# Shaping a minibinder for a staphylococcal V5/Tpx-1-like protein

A phenylalanine on a β-strand marks this site on the Allergen V5/Tpx-1 like protein from Staphylococcus. A 67-residue minibinder lays its fourth strand alongside and its helix against that aromatic ring. All structures and binding effects here are model predictions, not experimental findings.

Target sequence: MIKYGNIYAQVYSDQQSKKVLSVRFLTKEMLADIEPYRLNSNSTSEEHNKRPVEQNPNQLISLYEVTNEMRKLKGLKPLKINSDLAHIASNNLYEATSNGSDSVEFTEDALRGQLDKNHVTYKTTAQNVGYAFNDVPTLIHSWMNSDIHRSRLLNSKYDEMGGDVMRDYYSLIFLEK

Starting binder: MKFKVQLIYALRRNGGKLEEHFFPDDPSKRAIIEAESYEELAKKAYLKFRKELKEYDYLDIRVTQLD

A model of the two together, with the target as the first chain:
């Protein structure tokens, strides 16, 4: 990570071609909100791992905003936030972070079952799940480099989304009404 | 190496809330940068967008390598 006074620069590359996809600039304060453990040189990895599992509201806001920005660049309508989808995503990520990723089934069949159980009306649905990422821009660029994940982000049929971010897990559910 | 850089997205902190800003086709937010390393690319992009970095807390700049 490159530093220019109080500004940090990050360079992101495509995993397959190795070509640069983006440069991100952020203030120290923004970096602290997104990746607080990187700025705290007195914190240990053990101390970081003992933190309570909870939502990361700054990263969740970024997940929604970057998603809609990518859609706008492709001429697509922005997705509205659906709190029922966010709740489902939160429950799945809470389970995965508390009991391990194999404690949650992230299949389409499991998602449809959760939507039906919560009485959410839909025509079609999908989800993108990310693990072992440190920030939303890196995650979104990784999803854009995967045909399946990109097709969900950029699907013109979807009207709504809801997601969550817990630790290094990311979930974003899409819904066609 | 030759890169097109385009500022596409920025965040500004307003109290406890992050405000989203878009610049998807703004030609004043675009440049062609020649650089031989990622560090040189980042430095030249920093200089290009210095004014925006005084206004925003987060910039996302899309990069297209042209060669």
């Amino acid at each position: 990570m490159i530093k220019y006074g109080n500004i940090y620069a990050q360079v992101y590359s495509d995993q397959q071609s190795k070509k640069v996809l983006s440069v991100r600039f952020l203030t120290k304060e923004m970096l602290a909100d997104i990746e607080p453990y990187r700025l705290n040189s007195n914190s240990t990895s053990e101390e970081h791992n003992k933190r309570p599992v909870e939502q990361n509201p700054n990263q969740l806001i970024s997940l929604y905003e970057v998603t809609n920005e990518m859609r706008k660049l492709k001429g697509l309508k922005p997705l509205k936030i659906n709190s029922d989808l966010a709740h489902i995503a939160s429950n799945n990520l809470y389970e995965a972070t508390s009991n391990g990723s194999d404690s949650v089934e992230f299949t389409e069949d499991a998602l449809r079952g959760q939507l039906d159980k919560n009485h959410v009306t839909y025509k079609t649905t999908a989800q993108n799940v990310g693990y072992a990422f440190n920030d939303v821009p890196t995650l979104i660029h990784s999803w854009m480099n995967s045909d399946i994940h990109r097709s969900r982000l950029l699907n013109s049929k979807y009207d709504e989304m809801g997601g969550d971010v817990m630790r290094d897990y990311y979930s974003l559910i899409f819904l066609e009404k | 190496m030759k890169f097109k850089v385009q500022l596409i997205y920025a965040l500004r902190r307003n109290g406890g809330k992050l405000e989203e800003h878009f610049f998807p086709d703004d030609p004043s937010k675009r440049a062609i940068i020649e650089a031989e390393s990622y560090e040189e690319l980042a430095k030249k992009a920093y200089l290009k967008f210095r004014k925006e970095l005084k206004e925003y807390d987060y910039l996302d700049i899309r990069v297209t390598q042209l060669d």

Each design is compared with the parent sequence, the best so far. Edits are always to the binder, and the residues they contact are the target's.

## Leucine 11 to glutamate, leucine 59 to alanine

Leu11, in the first strand, touches target Met30; Leu59, in the fourth, pairs its backbone with Phe25. What happens to predicted binding?

Prediction: It likely goes down, and no reliable pose emerges. Adding charge beside methionine or shrinking a hydrophobic side chain could each be responsible.

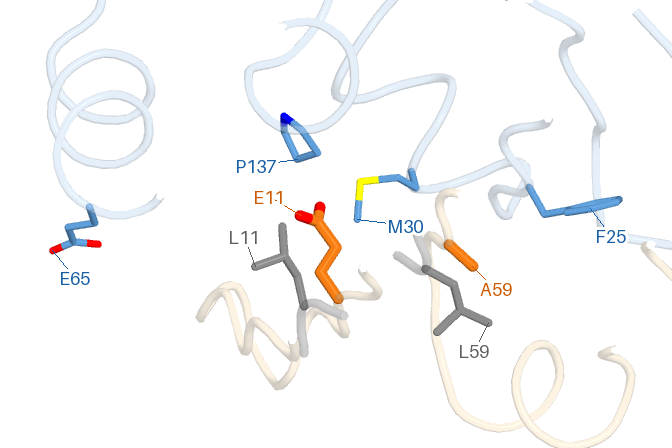
Leucine 11 to glutamate and leucine 59 to alanine near target Met30 and Phe25, with old side chains gray, new ones orange and target residues blue. Dashes in these pictures mark polar contacts in a single prediction; a bond that most other predictions lack is treated as absent in the text.

## Isoleucine 8 to methionine, leucine 41 to arginine

First-strand Ile8 has no steady contact; helical Leu41 rests on target Val20 and Val23. Does modelled affinity improve?

Prediction: No, it drops, leaving the pose uncertain. Arginine's charge may suit the two valines poorly.

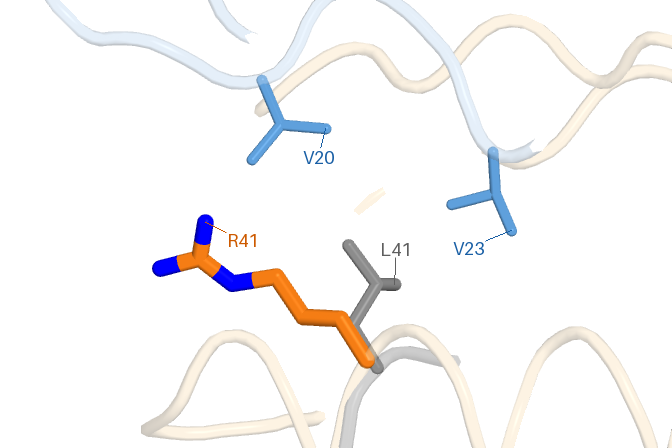
Leucine 41 to arginine, overlaid on the parent's pose, near target Val20 and Val23.

## Leucine 53 to tyrosine, tyrosine 58 to phenylalanine

Helical Leu53 touches target Ile7 and Phe25; fourth-strand Tyr58 spans Arg24, Leu26, Met30, Ile34 and Pro137. Would you keep this design?

Prediction: Drop it; computed binding suffers, with no dependable pose. One hydroxyl arrives at a greasy patch and another leaves arginine's vicinity; either might matter.

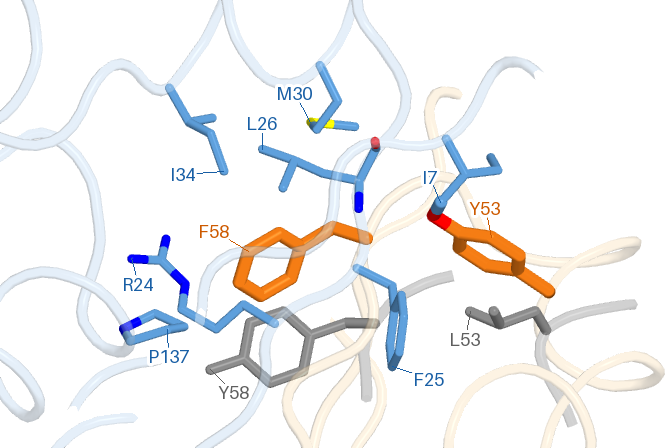
Leucine 53 to tyrosine and tyrosine 58 to phenylalanine near target Ile7, Arg24 and Phe25.

## Alanine 42 to arginine, tyrosine 46 to phenylalanine

In the helix, Ala42 grazes target Ile2, Tyr4, Ala9, Val11 and Phe25, while Tyr46 rests on Tyr4, Ile7 and Phe25. Would you expect a looser hold?

Prediction: Yes, it loosens, and the binder cannot be placed reliably. Arginine probably crowds this nonpolar hollow, though the lost hydroxyl may contribute.

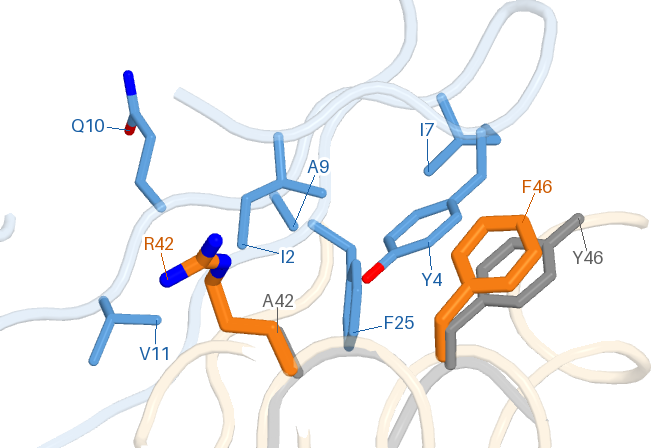
Alanine 42 to arginine and tyrosine 46 to phenylalanine, overlaid on the parent's pose, near target Tyr4 and Phe25.

## Alanine 42 to valine, leucine 53 to phenylalanine, isoleucine 61 to valine

Ala42 and Leu53 flank target Phe25; fourth-strand Ile61 also touches it and pairs with Val23. Do these edits reduce predicted affinity?

Prediction: No, they raise it, making this the parent sequence. Val42 settles against Ile2, Tyr4, Val23 and Phe25, Phe53 additionally reaches Leu26 and Thr27, and Val61 retains its contacts. Fuller hydrophobic packing plausibly outweighs a few contacts lost elsewhere.

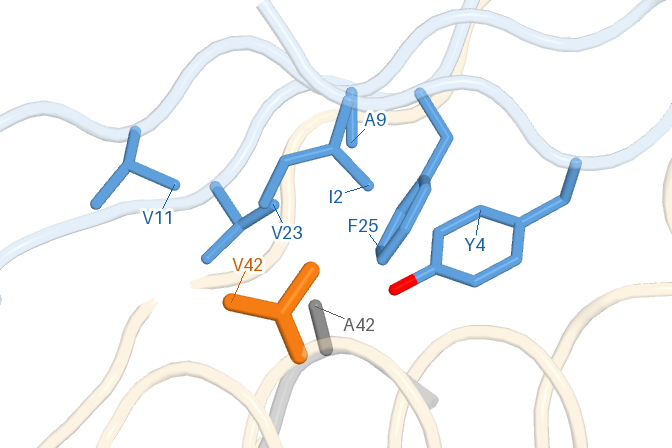
Alanine 42 to valine, with the old binder overlaid on the new pose, near target Tyr4, Val23 and Phe25.

## Glutamine 6 to asparagine, aspartate 60 to phenylalanine

First-strand Gln6 lacks a steady partner; fourth-strand Asp60 touches target Pro137. What happens to modelled binding?

Prediction: It likely goes up, and both edits carry forward. Asn6 remains unengaged, while Phe60 covers Ser22 and Pro137, probably suiting proline better than a charge does. Binder Glu20 gains a hydrogen bond to Ser62, and binder Arg62 a salt bridge to Glu69.

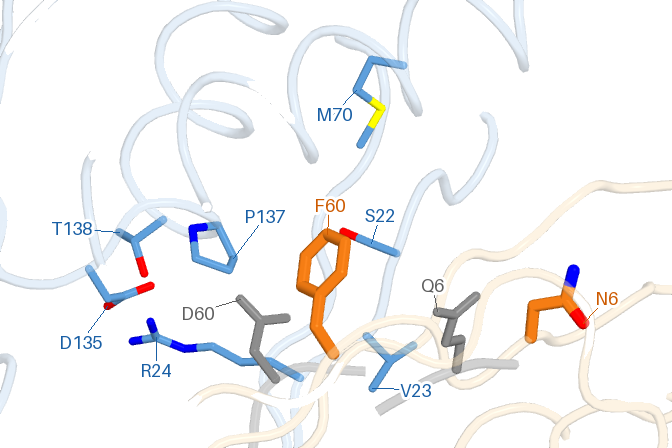
Glutamine 6 to asparagine and aspartate 60 to phenylalanine, with target Ser22 and Pro137.

## Glutamate 20 to aspartate, phenylalanine 22 to proline

In the second strand, Glu20 touches target Asn58 and hydrogen-bonds to Ser62; Phe22 rests on Glu65. Does predicted affinity improve?

Prediction: No, it is about steady, so the parent sequence stays. Asp20 keeps the serine bond and adds one to Gln59's backbone, perhaps offsetting Pro22's fainter contact.

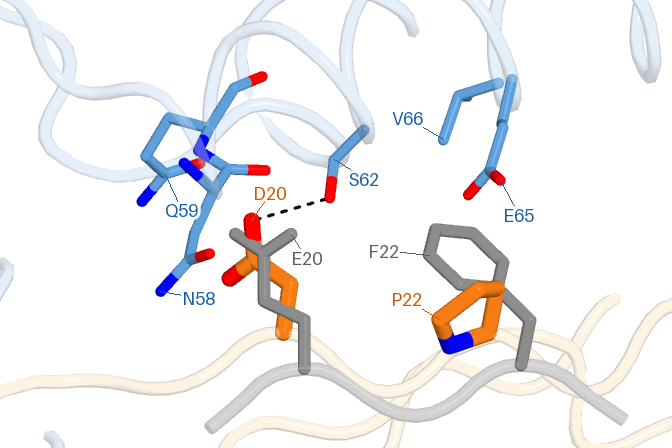
Glutamate 20 to aspartate and phenylalanine 22 to proline near target Ser62 and Glu65.

## Glutamate 20 to lysine, leucine 41 to tyrosine

Glu20 bonds to target Ser62, while Leu41 now has no steady contact. Would you keep this design?

Prediction: Drop it; modelled binding suffers. Lys20 forms a salt bridge with Glu65 and Tyr41 touches Val20, but the serine bond and two binder contacts with Pro137 disappear, apparently a poor trade.

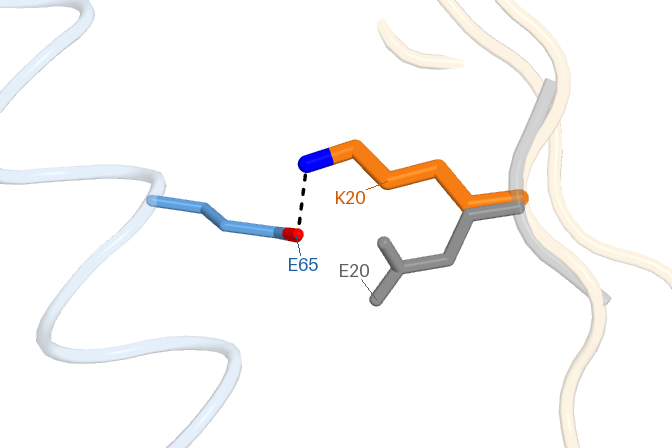
Glutamate 20 to lysine, with the old binder overlaid on the new pose, near target Glu65.

## Lysine 43 to glutamate, leucine 59 to arginine

Helical Lys43 touches target Tyr4 and bonds to it through the backbone; Leu59 now rests on Phe25 as well as pairing with it. Would you expect a looser hold?

Prediction: Yes, it loosens greatly. Both positions keep their contacts, but binder Phe53 loses Leu26 and Thr27. Charge within the Phe25 cluster is a plausible cause, although the reversal at 43 may contribute.

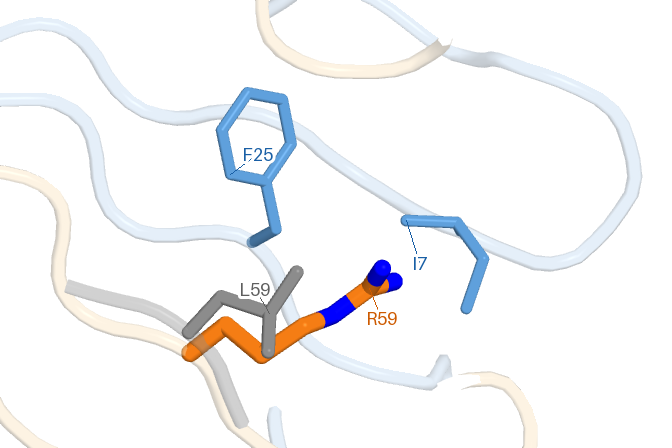
Leucine 59 to arginine near target Ile7 and Phe25.

## Tyrosine 46 to phenylalanine, phenylalanine 53 to isoleucine

Both residues cover target Ile7 and Phe25; Tyr46 also meets Tyr4, and Phe53 meets Leu26 and Thr27. Do these edits reduce computed affinity?

Prediction: Yes, they reduce it. Phe46 keeps its partners, but Ile53 misses Leu26 and Thr27, and binder Lys43 loses its bond to Tyr4. Shorter reach or the missing hydroxyl could explain it.

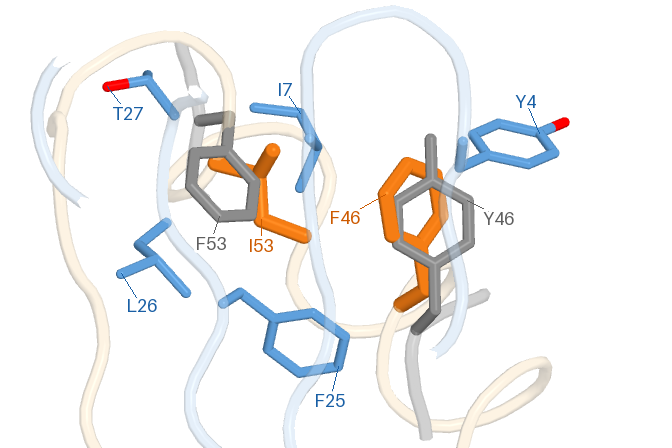
Tyrosine 46 to phenylalanine and phenylalanine 53 to isoleucine near target Ile7, Phe25 and Leu26.

## Tyrosine 9 to histidine, aspartate 57 to asparagine

First-strand Tyr9 touches target Ser62 and Pro137; fourth-strand Asp57 pairs with Thr27 and touches Met30. What happens to predicted binding?

Prediction: It likely stays put, and neither edit is kept. His9 only brushes Ser62, suggesting that tyrosine's contacts are dispensable. Asn57 preserves its contacts, including a backbone bond that needs no charge.

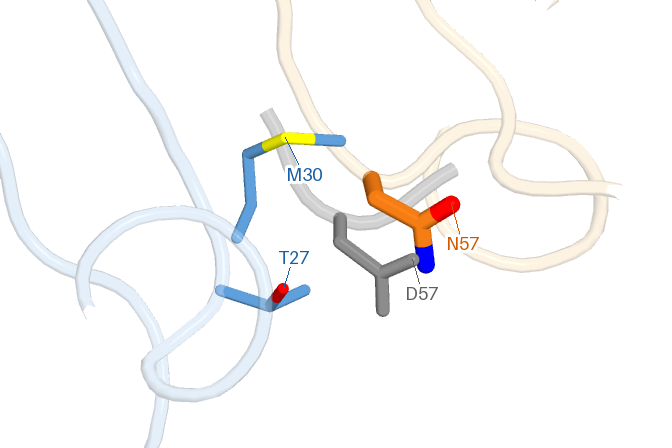
Aspartate 57 to asparagine near target Thr27 and Met30.

## Tyrosine 9 to leucine, tyrosine 58 to lysine

Tyr9 touches target Ser62 and Pro137; Tyr58 fills its broad patch and now hydrogen-bonds to Asp135. Does modelled affinity improve?

Prediction: No, it drops. Leu9 retains only Pro137, and Lys58 gives up Ile34, Asp135 and Pro137. Since position 9 tolerated histidine, losing the ring and hydroxyl at 58 seems the likelier cause.

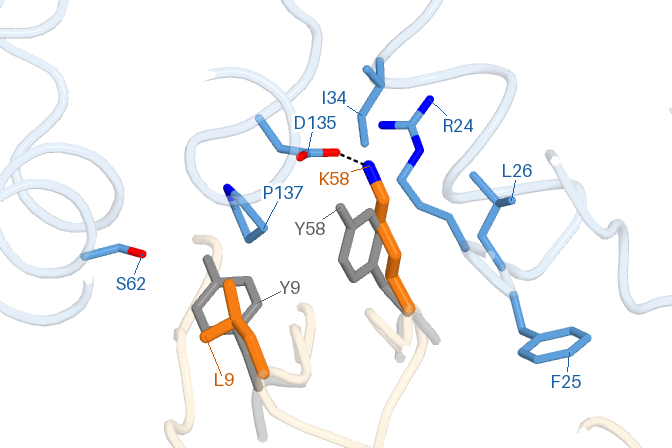
Tyrosine 9 to leucine and tyrosine 58 to lysine near target Ile34, Asp135 and Pro137.

## Glutamate 39 to asparagine, leucine 59 to isoleucine

Helical Glu39 skims target Tyr4; Leu59 lies against Phe25. Would you keep this design?

Prediction: Either way; computed binding hardly shifts, and the parent sequence stays. Asn39 only skims Ile2 and Tyr4, while Ile59 keeps leucine's contacts, as expected from its similar size and chemistry.

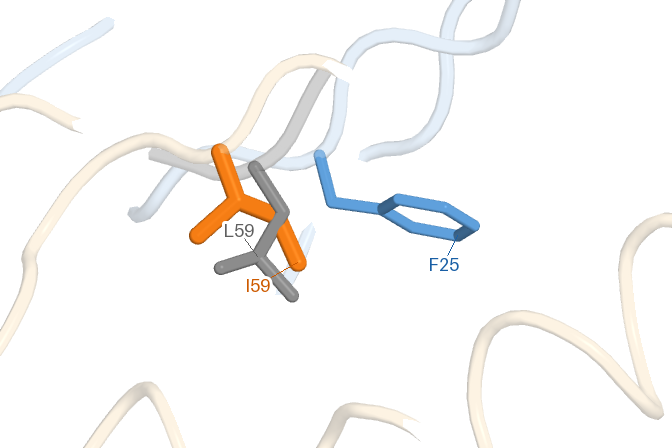
Leucine 59 to isoleucine near target Phe25.

## Leucine 59 to isoleucine, arginine 62 to phenylalanine

Leu59 lies against target Phe25; fourth-strand Arg62 forms a salt bridge with Glu69 and touches Leu73. Would you expect a looser hold?

Prediction: No, it tightens, and both edits carry forward. Phe62 nestles against Met70, Leu73, Lys74 and Met144. Ile59 keeps the same contacts and looked neutral before, so burying the ring probably more than repays the lost salt bridge.

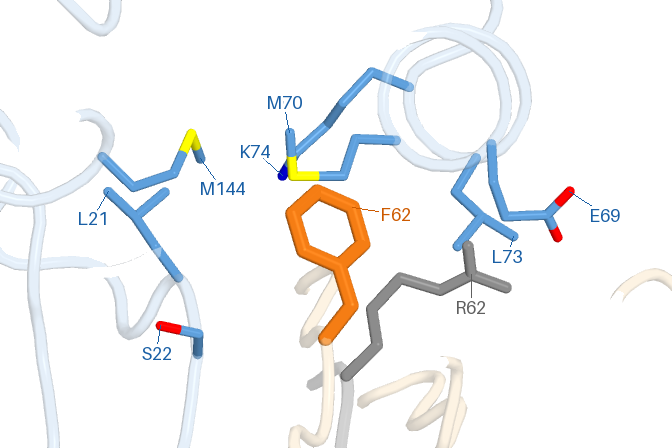
Arginine 62 to phenylalanine near target Glu69, Met70, Leu73 and Met144.

## Leucine 11 to methionine, aspartate 57 to asparagine, phenylalanine 60 to leucine

Leu11 now touches target Met30, Asp135 and Pro137; Asp57 meets Thr27 and Met30; Phe60 now touches Ser22 and His141. Do these edits reduce predicted affinity?

Prediction: No, they raise it greatly, making this the parent sequence. Met11 retains only Met30, Asn57 keeps its contacts, and Leu60 fits against Arg24, Pro137 and His141. Binder Phe62 gains Ser22 and Glu69. The strand may sit more snugly, but no single edit can be credited.

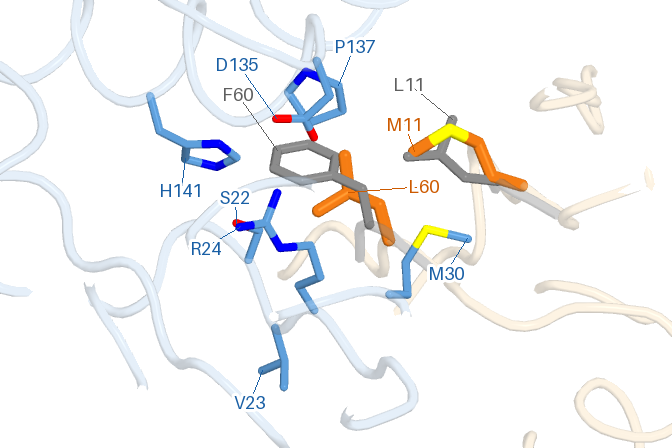
Leucine 11 to methionine and phenylalanine 60 to leucine near target Arg24, Met30, Pro137 and His141.

## Alanine 45 to glutamate, leucine 60 to glutamine

Helical Ala45 touches target Phe25; Leu60 meets Arg24, Pro137 and His141. What happens to modelled binding?

Prediction: It likely falls sharply. Glu45 brings charge against Phe25, and Gln60 bonds to Ser22 but leaves His141. Binder Glu20 and Lys43 lose their hydrogen bonds. Both edited positions probably prefer nonpolar side chains.

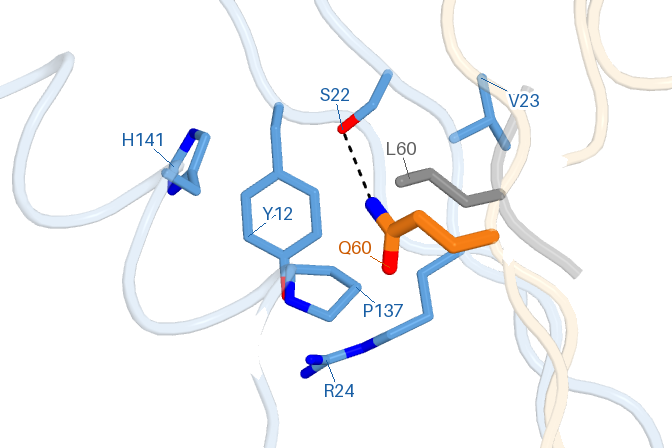
Leucine 60 to glutamine near target Ser22, Arg24, Pro137 and His141.

## Glutamate 20 to arginine, valine 63 to leucine

Glu20 bonds to target Ser62; fourth-strand Val63 touches Val20 and Ser22 and pairs with Leu21. Does predicted affinity improve?

Prediction: No, it drops. Leu63 adds packing on Leu21, while Arg20 touches Asn56 and Gln59 but forfeits the serine bond. As with lysine, that loss may be the cost.

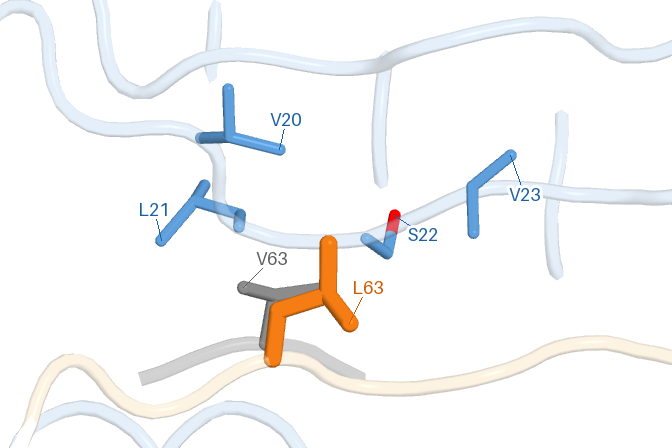
Valine 63 to leucine near target Val20, Leu21 and Ser22.

## What this target wants

The best design is the one that brings in Met11, Asn57 and Leu60. It has a confidently modelled interface and far better predicted binding than the start.

Final binder: MKFKVNLIYAMRRNGGKLEEHFFPDDPSKRAIIEAESYEELVKKAYLKFRKEFKEYNYILVFVTQLD

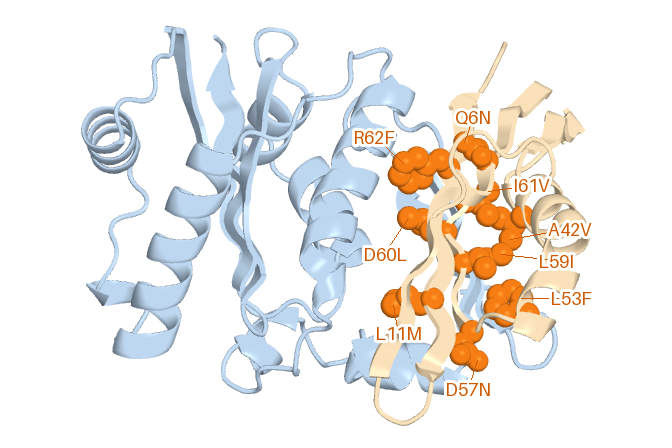
The final complex, with the target pale blue, the binder pale orange and side chains changed from the start as orange spheres.

The predictions favor backbone pairing of binder positions 57, 59, 61 and 63 with target Thr27, Phe25, Val23 and Leu21. Around target Phe25, they favor close hydrophobic packing from the binder: valine at 42 and 61, alanine at 45, tyrosine at 46, phenylalanine at 53, and leucine or isoleucine at 59.

On the binder strand's other face, they favor tyrosine at 58, leucine at 60 against target Pro137 and His141, and phenylalanine at 62 against Met70 and Leu73. Binder position 11 suits methionine beside target Met30, and position 20 suits an acid that bonds to Ser62.

The predictions argue against charge at binder positions 42, 45 and 59, a polar side chain at 60, a basic one at 20, and replacing the tyrosines at 46 or 58. Because the edits come in groups, each of these preferences remains an inference.